# Designing a minibinder against HopBA1

HopBA1 is an effector protein that Pseudomonas delivers through its type III secretion system. The site explored here is a hydrophobic patch formed by helices and strands, with charged and polar residues around its rim.

Target sequence: MYIGDEHGKLFIPKLITESAAKLKNAGVDHLAVEFVKHSDGAAFREALSDGKNAVKHFLEASWGRHGDAWLDKVSEALCSAHRAGIYVSGIDRKMAIDQPKTPMQKILYMKKRLALNVAWDAAATREASAVCANKSIVWGGAGHFSNSKTDGPKDMRPGLVISFDLTGRGSSRINDADEHSHIVIAGEDN

The 63-residue starting binder: MRRRRRRRRRRAKLALLLVVILYFVYGASPADIRRFVARVDPFPSPEDRRRAFEDFVRERFLR

Structure prediction before any mutation:
């Protein structure tokens, strides 16, 4: 299962925090996240055992640009999943370009980000296998799971994609997907 | 505004949890989950959505 978010919006982090125990009870054993590099797994696990403030500090360098409130709520969500007994792991890869400044650099950066999906799938599979997890959620930016981008979804194992319409004017709906069924759930304006 | 936002978050939380249960507990296909979402989307209340979920599970998985 894939959960696509909009970075900086608090809806999904709050929803995961509120649902963590129920997700575990439904058999979710693994939460793979964009926000942590796979290579940083040992340092991330130390931060999880130290609590929310340690996780927030761990994430600040790479993810603090999306706002302090969002970083706080993401850190709370990761800690809540961990406390519920869900194995939380990083799947991201280091990139040579991490701060695009021009419109062309932003296009190239996004294309390179989406090309990481092969590495994300390999990392998520490896982490799930290491803990014998049968039921994984991959949480990342919705652009990685977009059915409007033919290269992104094809590099990952088929699965259900969930995203949220935060406009406050929509209803829950189904989007057609090439390799992924995509469900949009109506949510809050912010 | 806070009541409207709180109700929408509760509806979205319920919808996520019901989809998670269908997918991971009942082994529902993406197609089955698409049918479920289409069935429950007209229902405004959590109680009606839960009832529609129970009916869908009975019809599709319990027979």
């Amino acid at each position: 299962m894939y959960i696509g978010d909009e970075h900086g919006k608090l809806f999904i982090p709050k929803l995961i925090t509120e649902s963590a125990a129920k997700l575990k009870n439904a058999g979710v054993d693994h939460l793979a996240v964009e926000f942590v590099k796979h290579s940083d797994g040992a340092a991330f696990r130390e931060a999880l055992s130290d609590g929310k403030n340690a996780v927030k500090h761990f994430l600040e360098a790479s993810w603090g640009r999306h706002g302090d409130a969002w970083l706080d709520k993401v850190s709370e969500a990761l800690c809540s999943a961990h406390r519920a007994g869900i194995y939380v792991s990083g799947i991201d890869r280091k990139m040579a370009i991490d701060q695009p400044k021009t419109p062309m650099q932003k296009i190239l950066y996004m294309k390179k980000r989406l090309a990481l999906n092969v590495a994300w799938d390999a990392a998520a599979t490896r982490e799930a296998s290491a803990v014998c997890a049968n039921k994984s959620i991959v949480w990342g930016g919705a652009g990685h799971f977009s059915n409007s981008k033919t290269d992104g979804p094809k590099d990952m194992r088929p699965g259900l994609v969930i995203s949220f319409d935060l406009t406050g004017r929509g209803s829950s709906r189904i989007n057609d997907a090439d390799e992924h069924s995509h469900i949009v759930i109506a949510g809050e304006d912010n | 505004m806070r009541r409207r936002r709180r109700r929408r978050r509760r509806r979205a939380k319920l919808a996520l949890l019901l989809v998670v249960i269908l997918y991971f507990v009942y082994g529902a296909s993406p197609a089955d989950i698409r049918r479920f979402v289409a069935r429950v989307d007209p229902f405004p209340s959590p109680e009606d959505r839960r009832r529609a979920f129970e009916d869908f599970v009975r019809e599709r998985f319990l027979r």

The binder lays its first helix along the patch, while its second crosses the neighboring strands. Nothing here was measured in a lab: the structures are predictions, and each outcome reflects how a model rates the interface. Every variant is compared with the parent sequence, meaning the best design up to that point.

## The hydrophobic patch

L16→V + V19→A underperforms the parent sequence in silico. In the parent, binder L16 rests on the target's L15 and I162, while binder V19 only grazes the surface. Both mutations remove nonpolar bulk from the middle of the helix, but the model cannot place this variant reliably, so the cause is unclear.

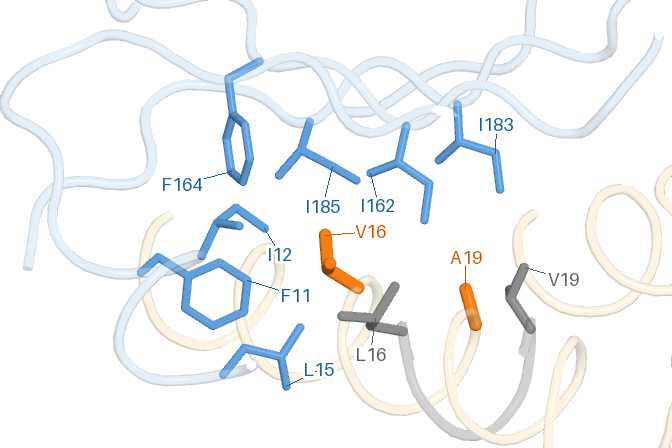
L16→V + V19→A near target L15, I162 and I185, with old side chains in gray, new ones in orange and target residues in blue. Only one of the repeated predictions is pictured each time, with dashes for its possible hydrogen bonds; some don't hold up in repeat predictions, and the text doesn't count them.

F24→W + R34→M + A38→L + D41→H also underperforms, with no dependable docked structure. Binder F24 normally sits among the target's M1, V28, K135 and I137, where a larger ring may not fit. The variant also gives up binder R34's salt bridge to target D176 and replaces D41, which hydrogen-bonds to target S171 and S172. Binder A38 makes little contact to begin with.

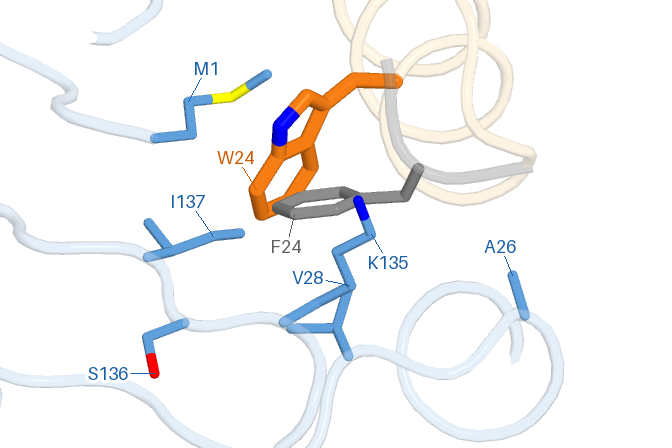
F24→W beside target M1, V28, K135 and I137.

## The charged rim

R9→S outperforms the parent sequence in silico. Binder R9 lies against the target's F11 and forms a salt bridge with E18, but it also brings a positive charge close to target K14. Serine hardly reaches the surface. Relief from repulsion or crowding apparently outweighs the lost salt bridge, and S9 is carried forward.

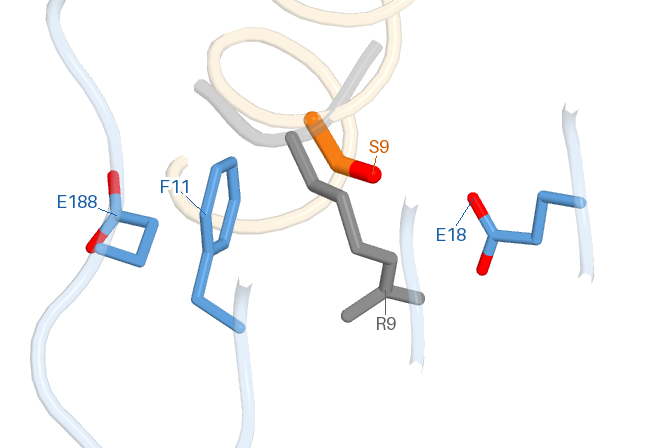
R9→S near target F11, E18 and E188.

With R8→Y + K13→N, the design underperforms. In the parent, binder R8 pairs with the target's E188 and hydrogen-bonds to the backbone at G168 and G170, while binder K13 reaches target L15 and E18. The variant's placement is uncertain, but removing two positive charges beside acidic residues is a plausible cost.

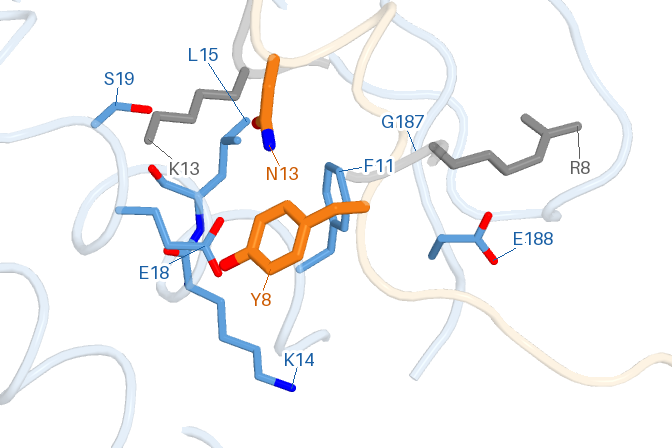
R8→Y + K13→N, laid onto the parent's pose, near target L15, E18 and E188.

K13→R + R34→N outperforms its parent. The lysine at binder position 13 sits near the target's K22 and makes no salt bridge. Arginine forms one with target E18 and lies along F11, K14 and L15, despite the like charge on K14. Binder N34 loses the salt bridge to target D176 but keeps touching I174 and adds I183. The arginine's reach is an appealing explanation, though the two effects cannot be separated. Both mutations stay.

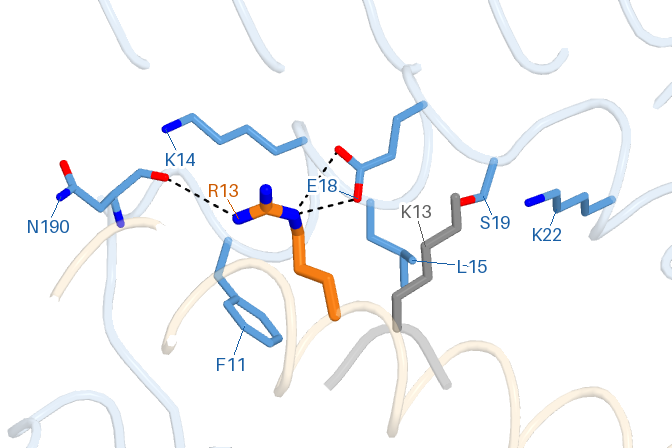
K13→R among target F11, K14, L15 and E18.

## Along the first helix

F24→R + V25→P underperforms by a wide margin, and the model finds no convincing way to dock it. Arginine puts a charge where binder F24 meets the target's nonpolar M1, V28 and I137, next to positive K135. Proline, replacing a valine that touches target A26, lacks the backbone NH used in helical hydrogen bonding. Either could be disruptive.

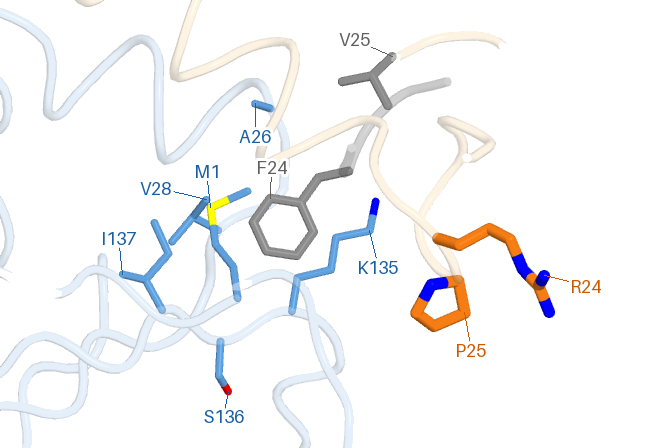
F24→R + V25→P, laid onto the parent's pose, beside target A26, V28, K135 and I137.

S9→N + A12→E + L17→S + D41→Q likewise underperforms heavily. In the current parent, binder S9 hydrogen-bonds to the target backbone at E188 and N190, A12 sits against target F11, and L17 lies over target S19 and K22. Binder D41 hydrogen-bonds to target S172. No trustworthy structure emerges, but a charge beside an aromatic ring and a lost leucine are both reasonable suspects.

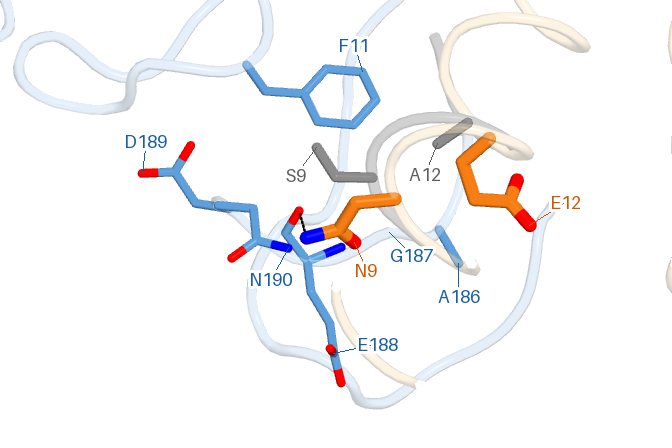
S9→N + A12→E near target F11, E188 and N190.

For R6→W + R8→A + R13→K + D41→L, the result is severe underperformance in silico. The variant removes binder R8's salt bridge to target E188, returns position 13 to lysine and leaves position 41 without a side chain able to hydrogen-bond. It also puts a bulky ring where binder R6 touches target N190. Its position on the target is unresolved, so no single loss can be blamed.

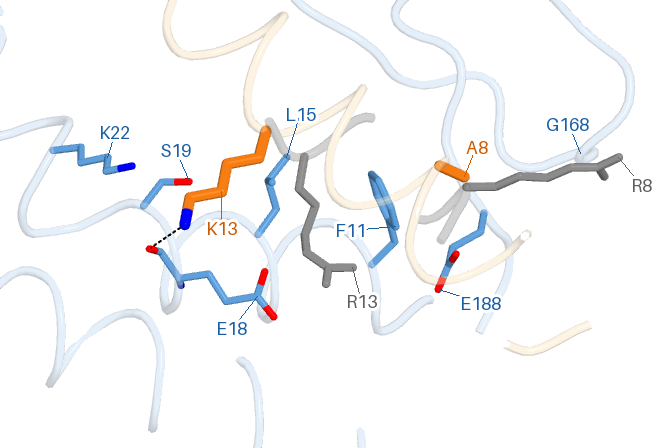
R13→K + R8→A near target F11, E18 and E188.

## Facing the strands and the helix tip

A15→E + L18→T + V19→I + V25→K outperforms the parent sequence. Binder position 15, which has no stable contact as alanine, now hydrogen-bonds to the target's S172. Binder I19 settles onto target I183 and I185, where valine makes only glancing contact. Binder K25 still touches target A26 and adds a hydrogen bond between the two backbones, while position 18 stays out of the interface.

Meanwhile, binder D41 shifts its hydrogen bonding from target S172 to S171. Fuller coverage of the strands may explain the gain, and all four mutations are kept.

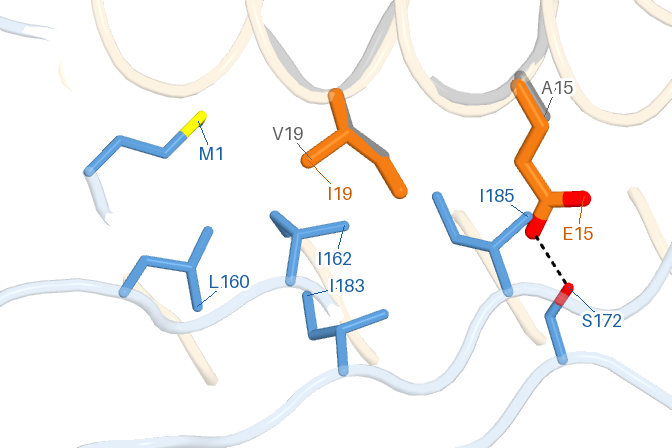
V19→I + A15→E near target S172, I183 and I185.

R8→K + E15→A + F24→I + K25→E underperforms sharply and yields no reliable complex. Alanine cannot make binder E15's hydrogen bond to target S172, and isoleucine lacks the broad ring that F24 sets against target M1, V28 and I137. Lysine retains the charge at binder position 8, though it may meet target E188 differently. Position 25's hydrogen bond uses the backbone, so the effect of reversing its charge is harder to judge.

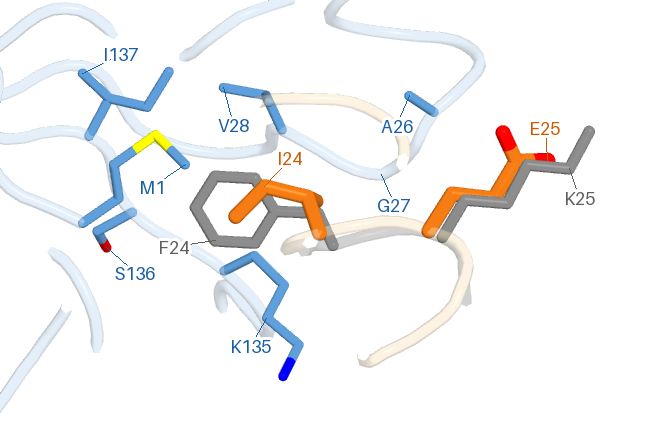
F24→I + K25→E beside target M1, A26, V28 and I137.

## The core and its border

R13→L + L16→I underperforms in silico. Leucine at binder position 13 keeps the contacts with target F11 and L15 but loses those with K14 and E18, including the salt bridge. Binder I16 still touches target L15 and I185 but no longer reaches I162 or F164. Either the missing charge pair or the altered packing could account for the drop.

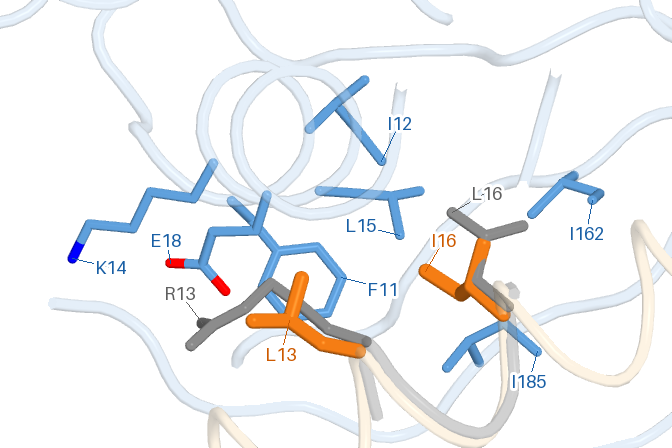
L16→I + R13→L near target F11, L15, E18 and I162.

I33→L performs on par with the parent sequence. Leucine preserves this second-helix residue's contact with target I183 and adds one with L160. The extra contact brings no clear benefit, suggesting that either nonpolar shape serves, and I33 stays.

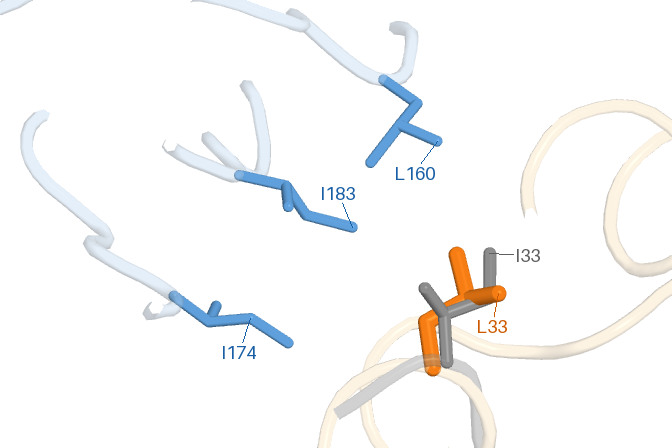
I33→L beside target L160, I174 and I183.

V20→I + P46→V outperforms its parent. Binder V20 sits against the target's M1 and L23, and isoleucine's extra carbon extends that contact to I137. Position 46, in the binder's third helix, has no steady contact before or after. Better filling of the patch is the likelier explanation, although replacing proline could affect the binder's own fold. Both are carried forward.

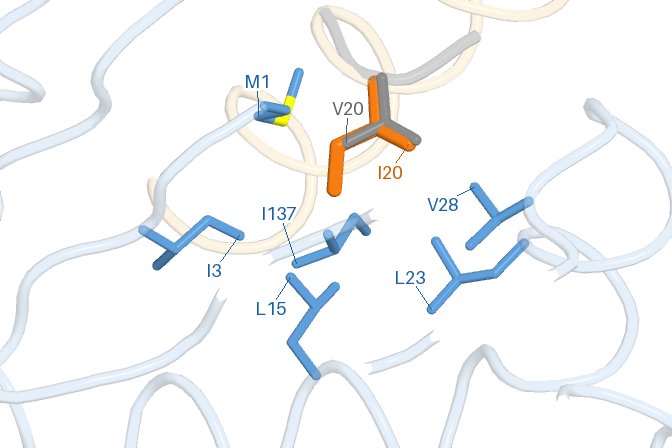
V20→I among target M1, L23 and I137.

R5→K + L16→A comes out level in silico and is not adopted. Binder K5 still touches target E188 but loses arginine's salt bridge and its hydrogen bond to the D189 backbone. Binder A16 keeps target L15 and F164 while giving up I162 and I185. The contacts do not explain why so much can go, and the result cautions against blaming position 16 alone for the earlier valine and isoleucine results.

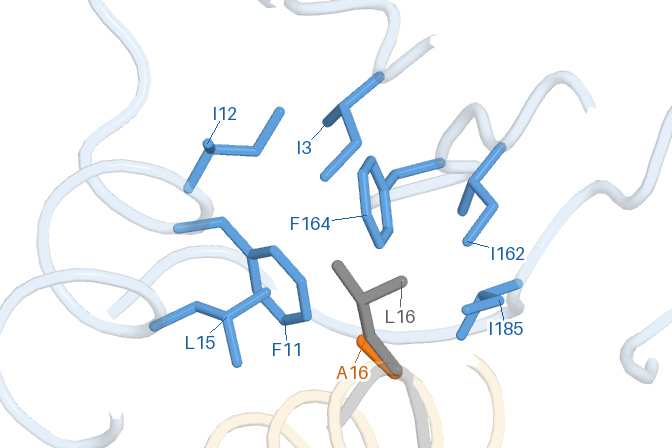
L16→A near target L15, I162, F164 and I185.

## Across both helices

L17→T + Y23→E + F24→V + V37→A underperforms badly. Binder E23 gains a salt bridge to target K135, but V24 loses target M1, I137 and the backbone hydrogen bond to K135, now lying nearer A26 and G27. Binder T17 lets go of target K22, and A37 no longer reaches target S172. Hydrogen bonds from binder E15, K25 and D41 disappear too. One new charge pair appears to be poor compensation for loosening several parts of the interface.

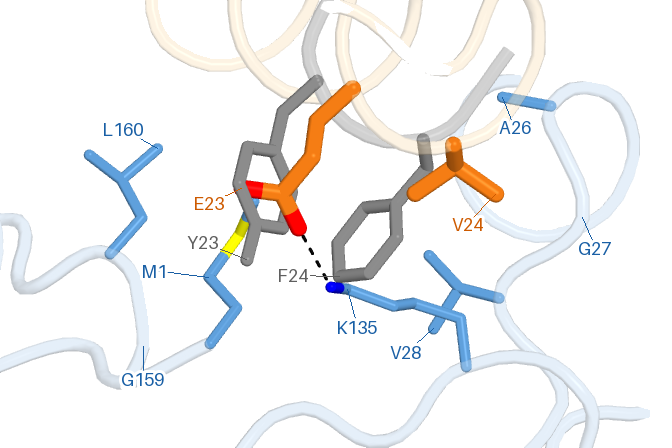
F24→V + Y23→E near target M1, V28, K135 and L160.

R13→W + I21→N + V37→A + D41→S also underperforms by a large margin. Tryptophan touches the same target residues as binder R13 but cannot form the salt bridge with E18. Binder position 21 only brushes target A26 either way. On the second helix, A37 and S41 lose their contacts with target S172 and S171, and I33 loses target I183. That helix's weaker predicted hold may matter as much as the missing charge.

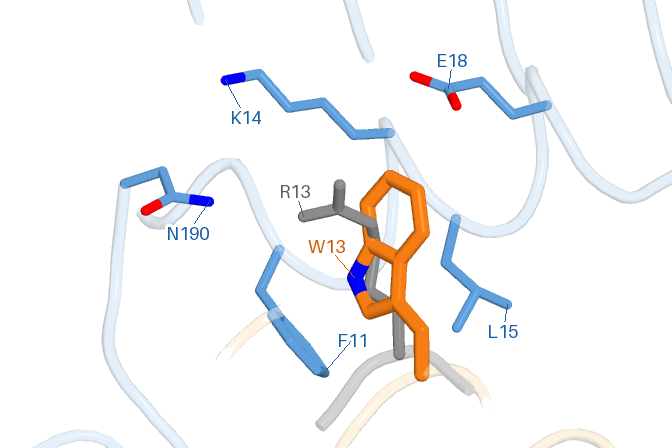
R13→W against target F11, K14, L15 and E18.

## The edges of the site

N34→H neither outperforms nor underperforms the parent sequence. Histidine rests on the target's I174 just as asparagine does, which suggests some freedom at this binder position. N34 is retained.

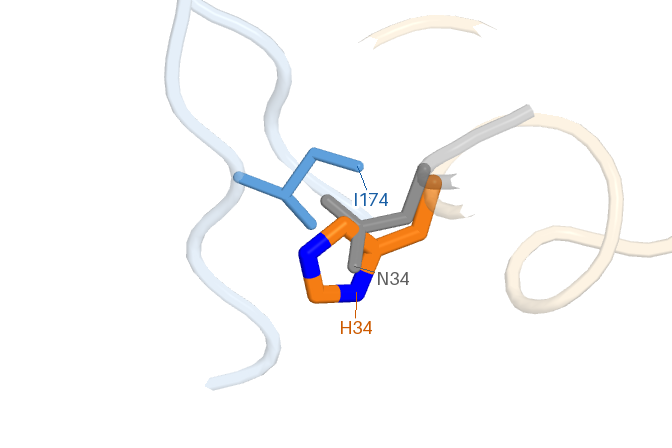
N34→H beside target I174.

R5→Q + N34→H roughly matches the parent in silico. Binder Q5 replaces the salt bridge to target E188 with a neutral hydrogen bond and loses the bond to the D189 backbone, while H34 again touches target I174. Since N34→H alone makes little difference, position 5 seems not to need a charge. Neither mutation is kept.

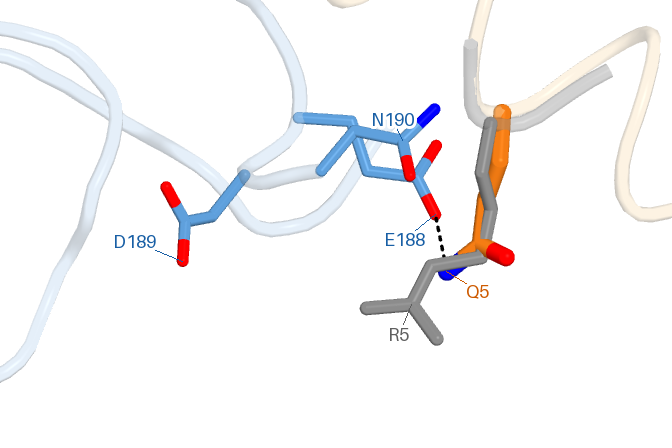
R5→Q near target E188, D189 and N190.

## What HopBA1 asks of a binder

The best design carries R9→S + K13→R + A15→E + L18→T + V19→I + V20→I + V25→K + R34→N + P46→V. It far outperforms the starting binder in silico, and its interface is predicted with confidence.

Final sequence: MRRRRRRRSRRARLELLTIIILYFKYGASPADINRFVARVDPFPSVEDRRRAFEDFVRERFLR

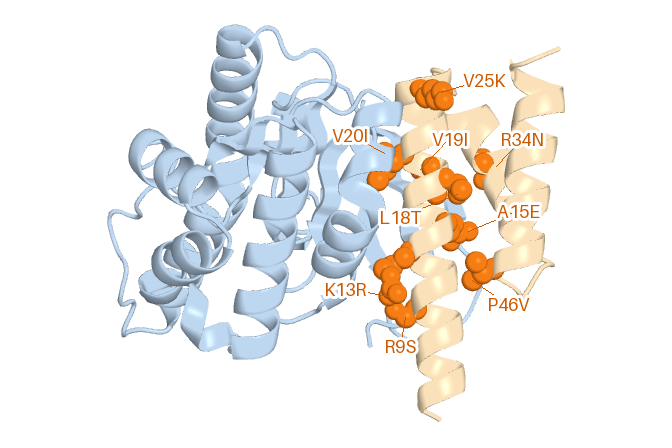
The final complex, with the target in pale blue, the binder in pale orange and side chains that differ from the start as orange spheres.

The predictions favor a first helix that covers the target's hydrophobic patch with nonpolar side chains. Binder I19 sits on target I183 and I185, I20 reaches target M1, L23 and I137, and F24 fits among target M1, V28 and I137. Binder A12, L16, L17 and Y23 complete this face, although position 16 can tolerate alanine.

At the rim, they favor arginines at binder positions 8 and 13, paired with target E188 and E18, and a small serine at position 9. Binder E15 and D41 supply hydrogen bonds to target S172 and S171. The second helix adds nonpolar contacts through I33 and V37, with some latitude at positions 33 and 34. Position 5 accepts glutamine as well as arginine.

The clearest thing to avoid is arginine at binder position 9, close to target K14. Replacing binder R8, R13, F24, V37 or D41 also looks risky: every variant that does so underperforms in silico, though always in the company of other mutations.